The starting design was a 63-residue minibinder that lay with its first strand across Immunity protein 22 from Streptococcus, flanked by contacts from its second strand and both helices.

Target sequence: METENTVSIWIGNFADQSQLDHYLQIHYDEDGEAVPSQFLIENGIDLDDIDDDWLEAQLYDRNHSNLEQMLKGASYEQTILRNLIGEGINAVIPQSNTIILLYNYDCSSNKKVTDNTRFVGTVSYKEA

Starting binder: RRRRRRRRRYRILLMRRDGLWAYHASVRDVDRDGRRYSVEGADFETRDEALLRARLAAERLLQ

The two are predicted to dock like this:
Amino acid sequence: METENTVSIWIGNFADQSQLDHYLQIHYDEDGEAVPSQFLIENGIDLDDIDDDWLEAQLYDRNHSNLEQMLKGASYEQTILRNLIGEGINAVIPQSNTIILLYNYDCSSNKKVTDNTRFVGTVSYKEA
Amino acid sequence: RRRRRRRRRYRILLMRRDGLWAYHASVRDVDRDGRRYSVEGADFETRDEALLRARLAAERLLQ
Repeated sequence: METENTVSIWIGNFADQSQLDHYLQIHYDEDGEAVPSQFLIENGIDLDDIDDDWLEAQLYDRNHSNLEQMLKGASYEQTILRNLIGEGINAVIPQSNTIILLYNYDCSSNKKVTDNTRFVGTVSYKEA
Repeated sequence: RRRRRRRRRYRILLMRRDGLWAYHASVRDVDRDGRRYSVEGADFETRDEALLRARLAAERLLQ
């Protein structure tokens, strides 16, 4: 659901940047229609409900087990982390090398775990 | 007027790489032999710069 001032967050594990890129990329078919990425398909996200320039991802060269480490350098990282903790979301996570952020979309009713990613939560990225 | 169905001529993915920002832009090509065009950029200091550069690069390909 398109929802202003929110960010939905996933973690995952990808072998390299190329695999993450292929998972996230939206491309056009022969008829000029946008083809949803595997990320969108797996998470039941309607391509028409998102703005692709609000998708942000980071692949790390090692695994981390804490959301603070995973959010380092992300847009609005301090606000996001504070709001995740304030919502009771555990900052300790399974070992992961990838974080995906989708701004202005609320995915709180989606599947928690897919073949490639785990949904962490949806929070505000704006300060009150 | 009213927002049409999403008929964007390009799609942008932003990523962090080596502490900087990178982009991948996929460009719509309805009149070609089924080929897909994309353009990439890297080493931007801010997300906003990467995004601006991605949009400019994609629009240049569409001309």

Binder Leu13 and Met15 rested against a patch that included target Leu24, Leu55 and Ala57, while several binder arginines paired with acidic side chains around it. Every structure and binding outcome described here was computed, and none was measured. Each step modified the running best, initially this design, and only improvements were carried forward.

The first step, I12V, shortened a first-strand isoleucine that grazed target Asp52 and Asp53. Predicted binding was about the same. The variant could not be placed reliably, leaving no contacts to interpret.

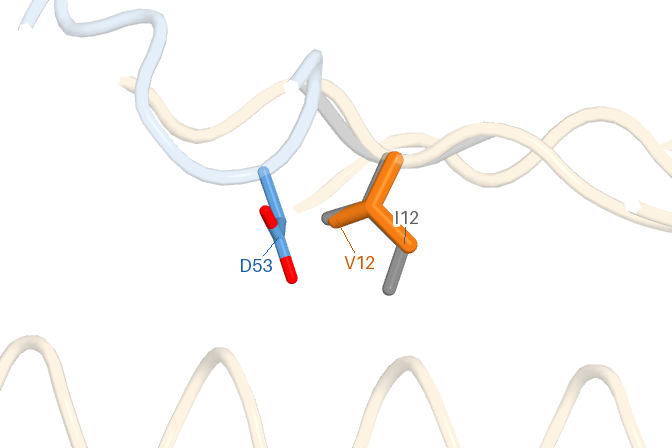
I12V beside target Asp53, with the old side chain gray, the new one orange and the target blue. In every panel, a dashed line is a polar contact in that particular model; a bond that most other predictions lack is treated as absent in the text.

R6F/R11V replaced binder Arg6, which lay against target Asp48, and binder Arg11, which touched target Ile26 and Tyr28 and formed a salt bridge with Asp52. The pair scored about level with the start. Phenylalanine only brushed target Asp48, and valine kept just Ile26. New contacts, including a backbone hydrogen bond between binder Ile12 and target Asp52, may have offset the lost bridge.

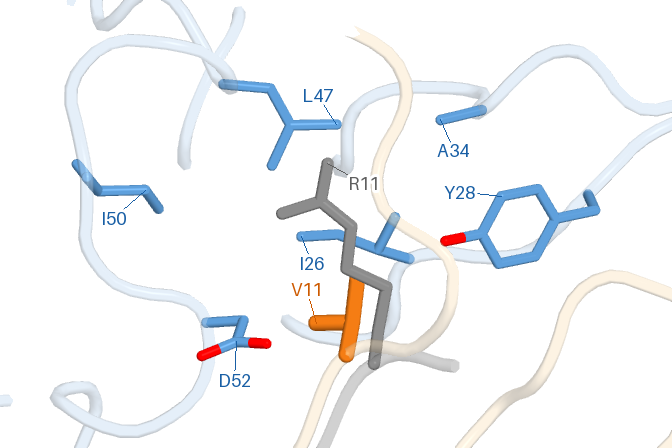
R11V among target Ile26, Tyr28 and Asp52.

R11Y/R17P changed binder Arg11 again, along with Arg17, which touched target Gln17 and paired with Asp21. Expected affinity hardly moved. The binder adopted a different pose, with tyrosine hydrogen-bonded to target Asp53 and proline against Asp61, so one set of contacts apparently substituted for another.

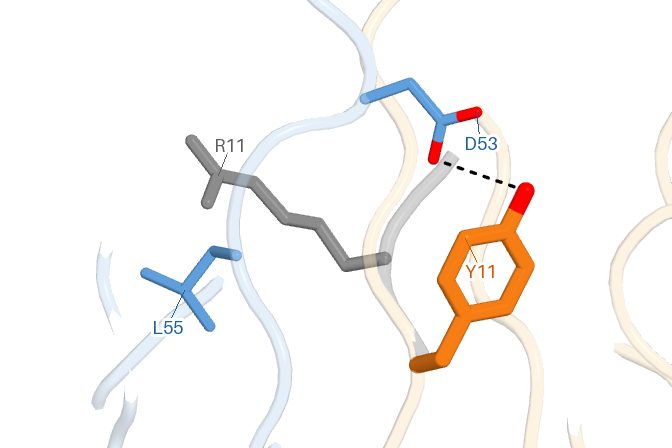
R11Y near target Asp53 and Leu55, with the old binder superimposed on the new pose.

In R28Y/S38E, the outgoing second-strand arginine touched target Tyr28 and hydrogen-bonded to the backbone of Gly32, whereas the third-strand serine had no lasting contact. Predicted binding was stronger, and this became the running best. The new tyrosine lay against target Tyr28 and Gly32, the glutamate grazed His27, and binder Arg36 reached target Glu30. Aromatic packing plausibly helped, although neither mutation was tested alone.

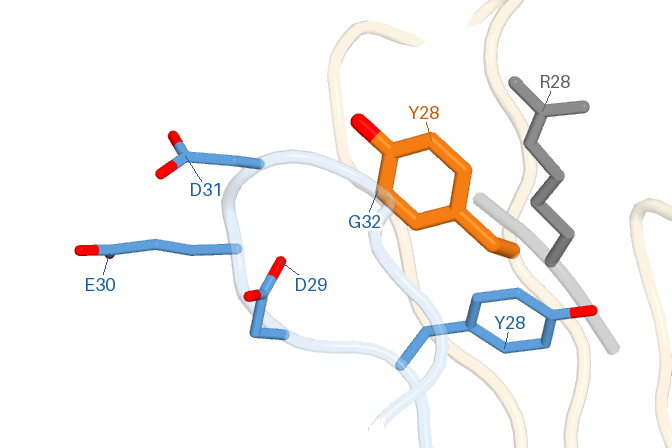
R28Y beside the target stretch from Tyr28 to Gly32.

S26N/E40S altered a second-strand serine bonded to the backbone of target Ile26 and a third-strand glutamate with no steady partner. The pair was expected to enhance affinity and was kept. Asparagine preserved the bond, added another to target Gln25 and packed against Ile26 and His27, while binder Leu13 traded target Leu55 for Asp21 and Gln25. The amide's longer reach may explain the gain, though E40S could have contributed.

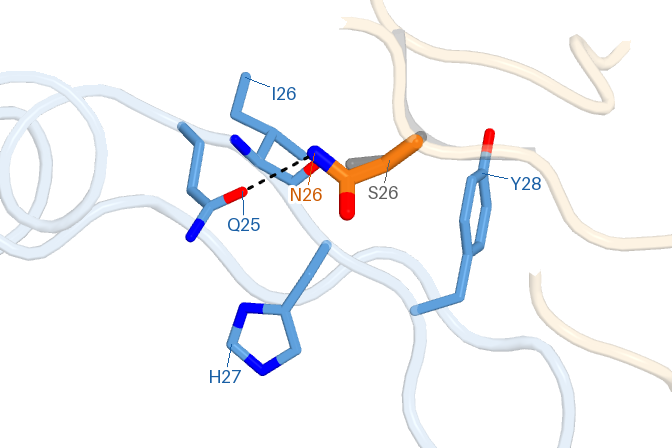
S26N with target Gln25, Ile26, His27 and Tyr28.

N26V/V39A exchanged that asparagine and trimmed binder Val39, a third-strand residue without steady target contact. The variant scored far below the running best and had no dependable pose. Valine cannot reproduce the amide's hydrogen bonds, and alanine may also have weakened the binder's sheet.

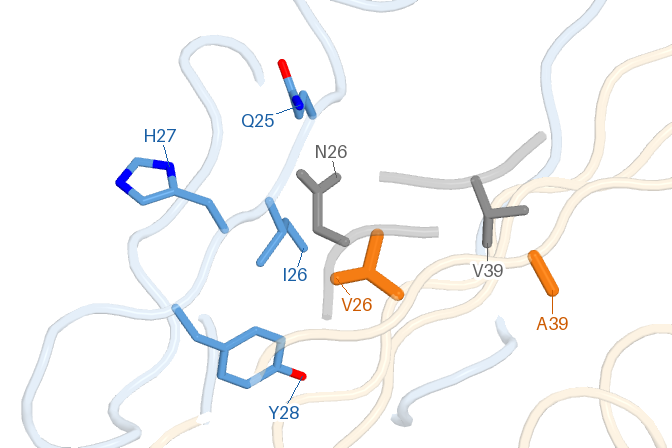
N26V/V39A with target Gln25 through Tyr28.

N26T/R36V changed the same asparagine together with binder Arg36, which lay along target Tyr28, Asp29 and Glu30 and bonded to the backbone of Tyr28. Predicted binding was much weaker, and the placement was uncertain. Threonine may be too short to bridge target Gln25 and Ile26, but losing the arginine could matter as much.

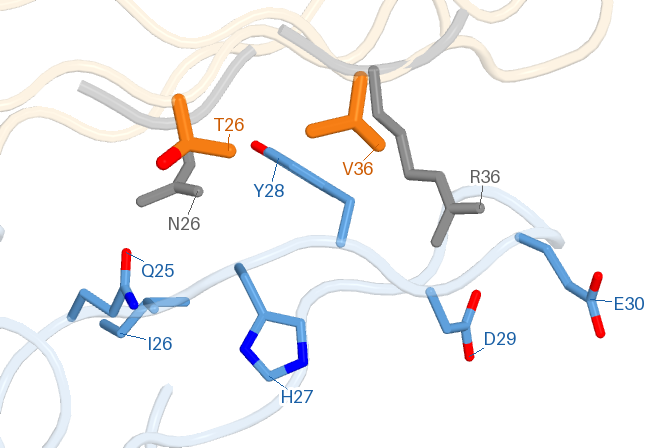
N26T/R36V superimposed on the earlier pose, beside target Gln25 through Glu30.

R4Q/R11I replaced a loop arginine lacking steady contacts and binder Arg11, then touching target Ile26, Tyr28, Leu47 and Asp52. These mutations were predicted to diminish binding sharply. Isoleucine retained target Ile26 and Tyr28, but Asp52 lost both the salt bridge and its bond to the backbone of binder Ile12. That bond had appeared in the tolerated R6F/R11V variant, which might explain the contrast.

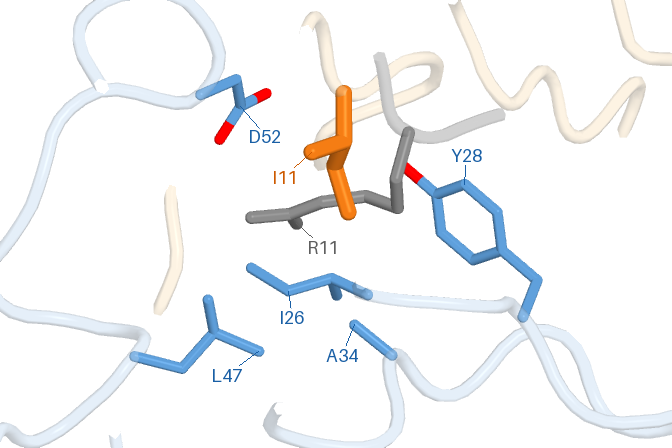
R11I among target Ile26, Tyr28, Leu47 and Asp52.

H24I removed a second-strand histidine that hydrogen-bonded to target Gln25. This single mutation was predicted to boost binding and was carried forward. Isoleucine packed against target Asp21 and Gln25, binder Glu38 took over hydrogen bonding to that glutamine, and binder Arg17 regained its bridge to target Asp21. A branched side chain well suited to strands seems to have added packing while a neighbour met the polar need.

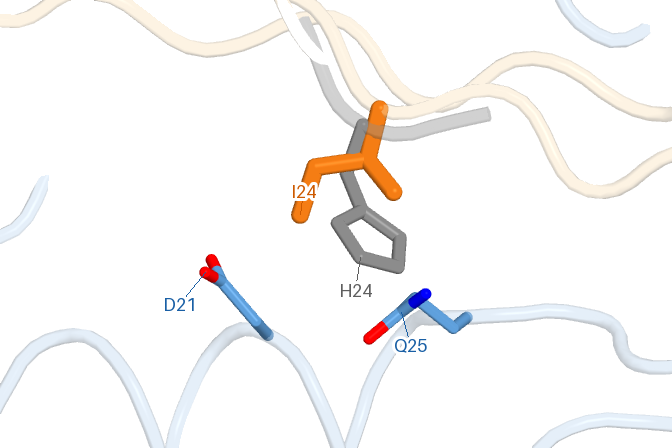
H24I beside target Asp21 and Gln25.

R11A/M15I changed binder Arg11, still paired with target Asp52, and binder Met15, which nestled among target Leu20, Asp21, Leu24 and Ala57. The result scored below the running best. Alanine reached only target Ile26, and isoleucine merely skimmed Gln17, Asp21 and Ala57. Either the missing charge or the looser packing could have been responsible.

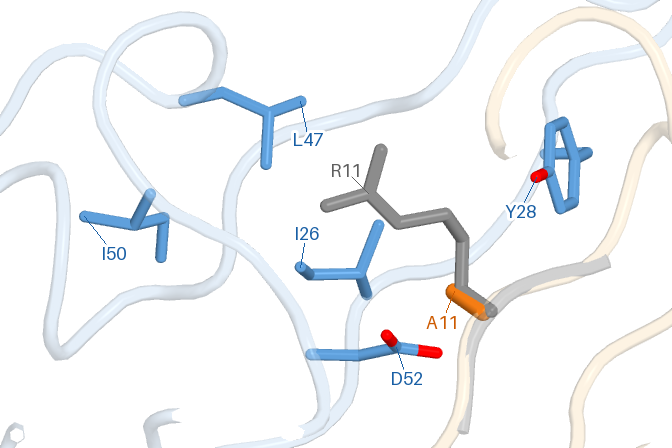
R11A with target Ile26, Tyr28 and Asp52.

I12H/M15I repeated the methionine mutation while replacing binder Ile12, whose backbone bonded to target Asp52. Predicted binding was essentially unchanged, so the running best stood. Histidine kept that bond and added one to target Asp53, while the new isoleucine again made only glancing contact. Unless histidine compensated for M15I, the previous loss probably came mostly from R11A.

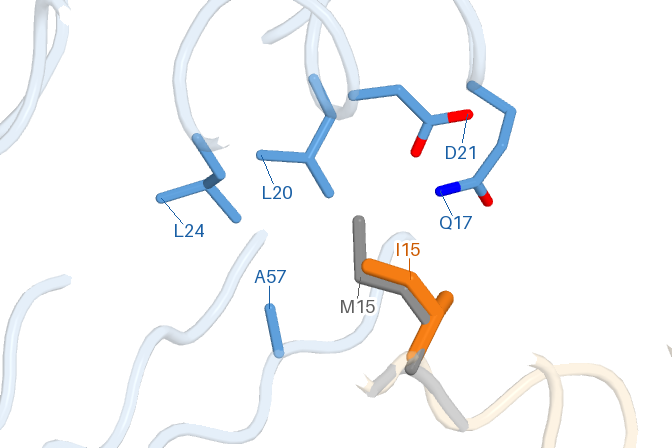
M15I among target Leu20, Asp21, Leu24 and Ala57.

L13T/W21N exchanged binder Leu13, which touched target Leu24 and Gln25, and binder Trp21, which rested on target Glu56. The pair was expected to reduce affinity greatly, and no reliable pose emerged. Smaller polar side chains probably removed nonpolar surface needed by the interface or the binder's own fold.

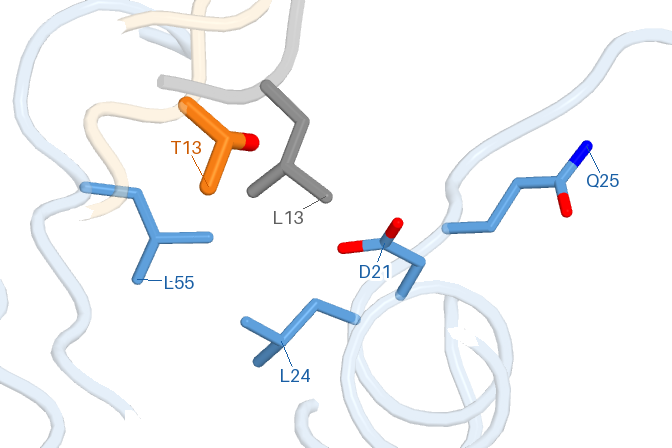
L13T near target Asp21, Leu24, Gln25 and Leu55.

R11E/L51I altered the arginine paired with target Asp52 and a second-helix leucine lying against Asp53. Predicted binding was far weaker, with no trustworthy placement. Repulsion between glutamate and this acidic loop is a likely cause, although the leucine mutation was not assessed separately.

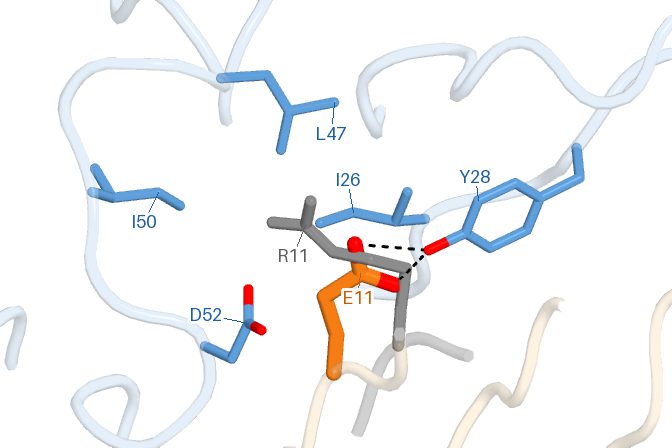
R11E with target Ile26, Tyr28 and Asp52.

I12Q/R17E replaced the isoleucine whose backbone bonded to target Asp52 and the arginine that met Gln17 and Asp21. It scored far below the running best and could not be positioned with confidence. Glutamate may have repelled target Asp21, or glutamine may have supported the strand less well.

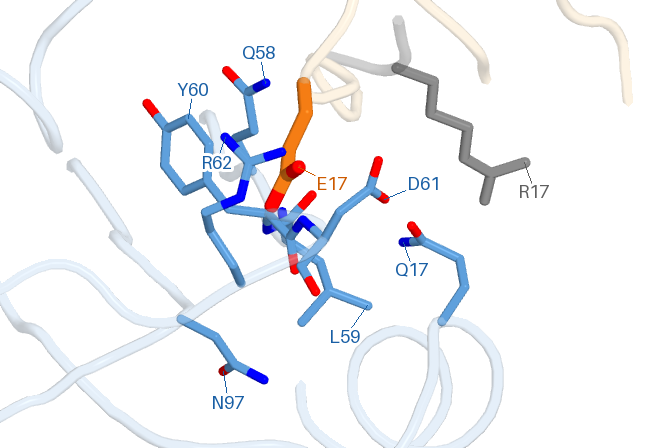
R17E superimposed on the earlier pose, with target residues including Gln17, Asp61 and Arg62.

R8D/E45P changed binder Arg8 in the first helix, which paired with target Asp51 and Asp52 and bonded through its backbone to Tyr28, plus a loop glutamate without steady contacts. The variant scored above the running best and replaced it. Aspartate only brushed target Tyr28, but binder Arg7 gained hydrogen bonds to target Tyr28 and Ile50. The contacts do not readily explain a gain despite lost salt bridges; proline may have stiffened its loop.

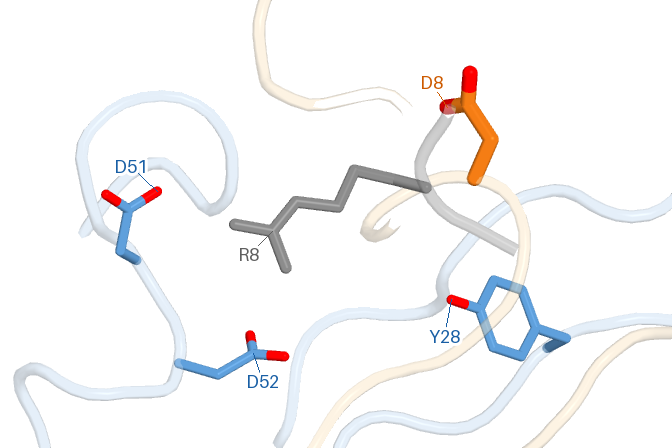
R8D beside target Tyr28, Asp51 and Asp52.

R16S/R47N replaced two more binder arginines. Arg16 paired backbone to backbone with target Ala57 and contacted Gln58 and Gly73, while binder Arg47 bonded to the backbone of target Asp53 and formed a salt bridge with Glu56. The mutations were predicted to diminish binding severely. The pose shifted, both new residues made only faint contact, and binder Met15 lost most of its packing, suggesting that one or both arginines had held the binder in register.

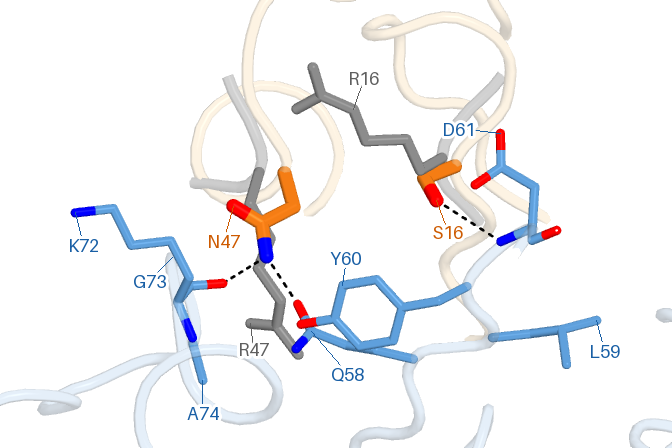
R16S/R47N near target Leu59, Gly73 and Ala74, with the old binder superimposed on the new pose.

R11N/W21F changed the arginine spanning target Ile26, Tyr28 and Asp52 and the tryptophan on Glu56. Predicted binding was weaker. Asparagine hydrogen-bonded to target Ile26 and Tyr28, while phenylalanine scarcely reached Glu56 and Ser75. Binder Arg7 picked up a bridge to target Asp52, but binder Ile12 and Asn26 lost their respective bonds to target Asp52 and Gln25. The new contacts apparently did not repay those given up.

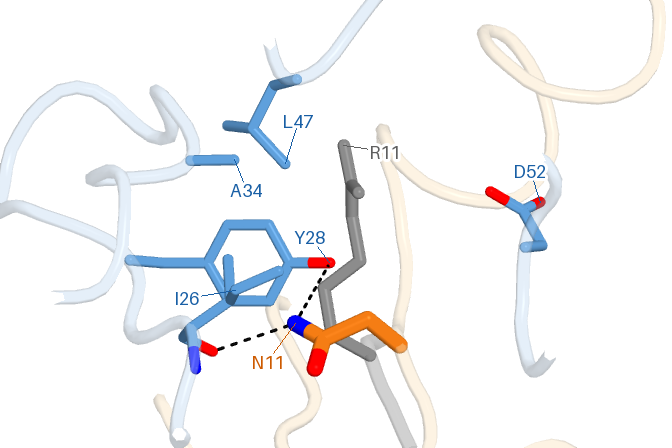
R11N among target Ile26, Tyr28 and Asp52.

The best design overall carried R8D/H24I/S26N/R28Y/S38E/E40S/E45P. Its predicted binding was far stronger than that of the start, and its interface was modelled with confidence.

Best binder: RRRRRRRDRYRILLMRRDGLWAYIANVYDVDRDGRRYEVSGADFPTRDEALLRARLAAERLLQ

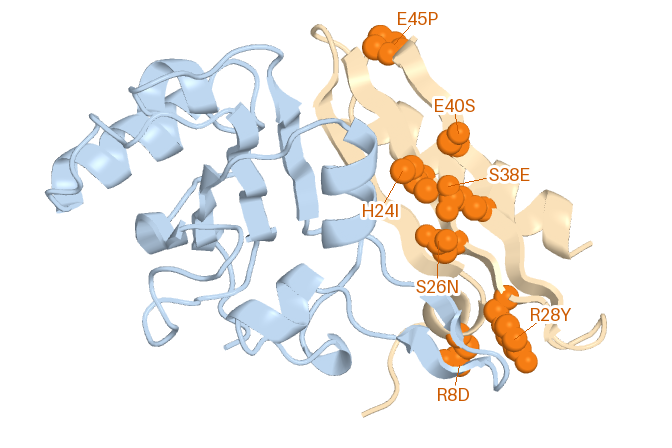
The final complex, with the target pale blue, the binder pale orange and side chains that differ from the start as orange spheres.

Against this target, the predictions favored a nonpolar centre, with binder Leu13, Met15 and Ile24 covering the surface around target Asp21, Leu24 and Gln25, and binder Trp21 lying on target Glu56. Along target Gln25 to Gly32, the preferred binder offered an amide at position 26, an aromatic ring at 28, a long arginine at 36 and a hydrogen-bond acceptor at 38. Binder Arg11, Arg55 and Arg47 supplied positive charge to target Asp52, Asp53 and Glu56, respectively, while the backbone at binder positions 12 and 16 tied down the first strand.

The predictions disfavored variants with acids at binder position 11 or 17, short branched residues at 26, or small polar replacements for the pairs at 13 and 21 or 16 and 47, although all of these lessons came from double mutations. Positive charge was not needed everywhere on this acidic target: binder Arg8 could be given up, whereas no variant lacking Arg11 improved predicted binding.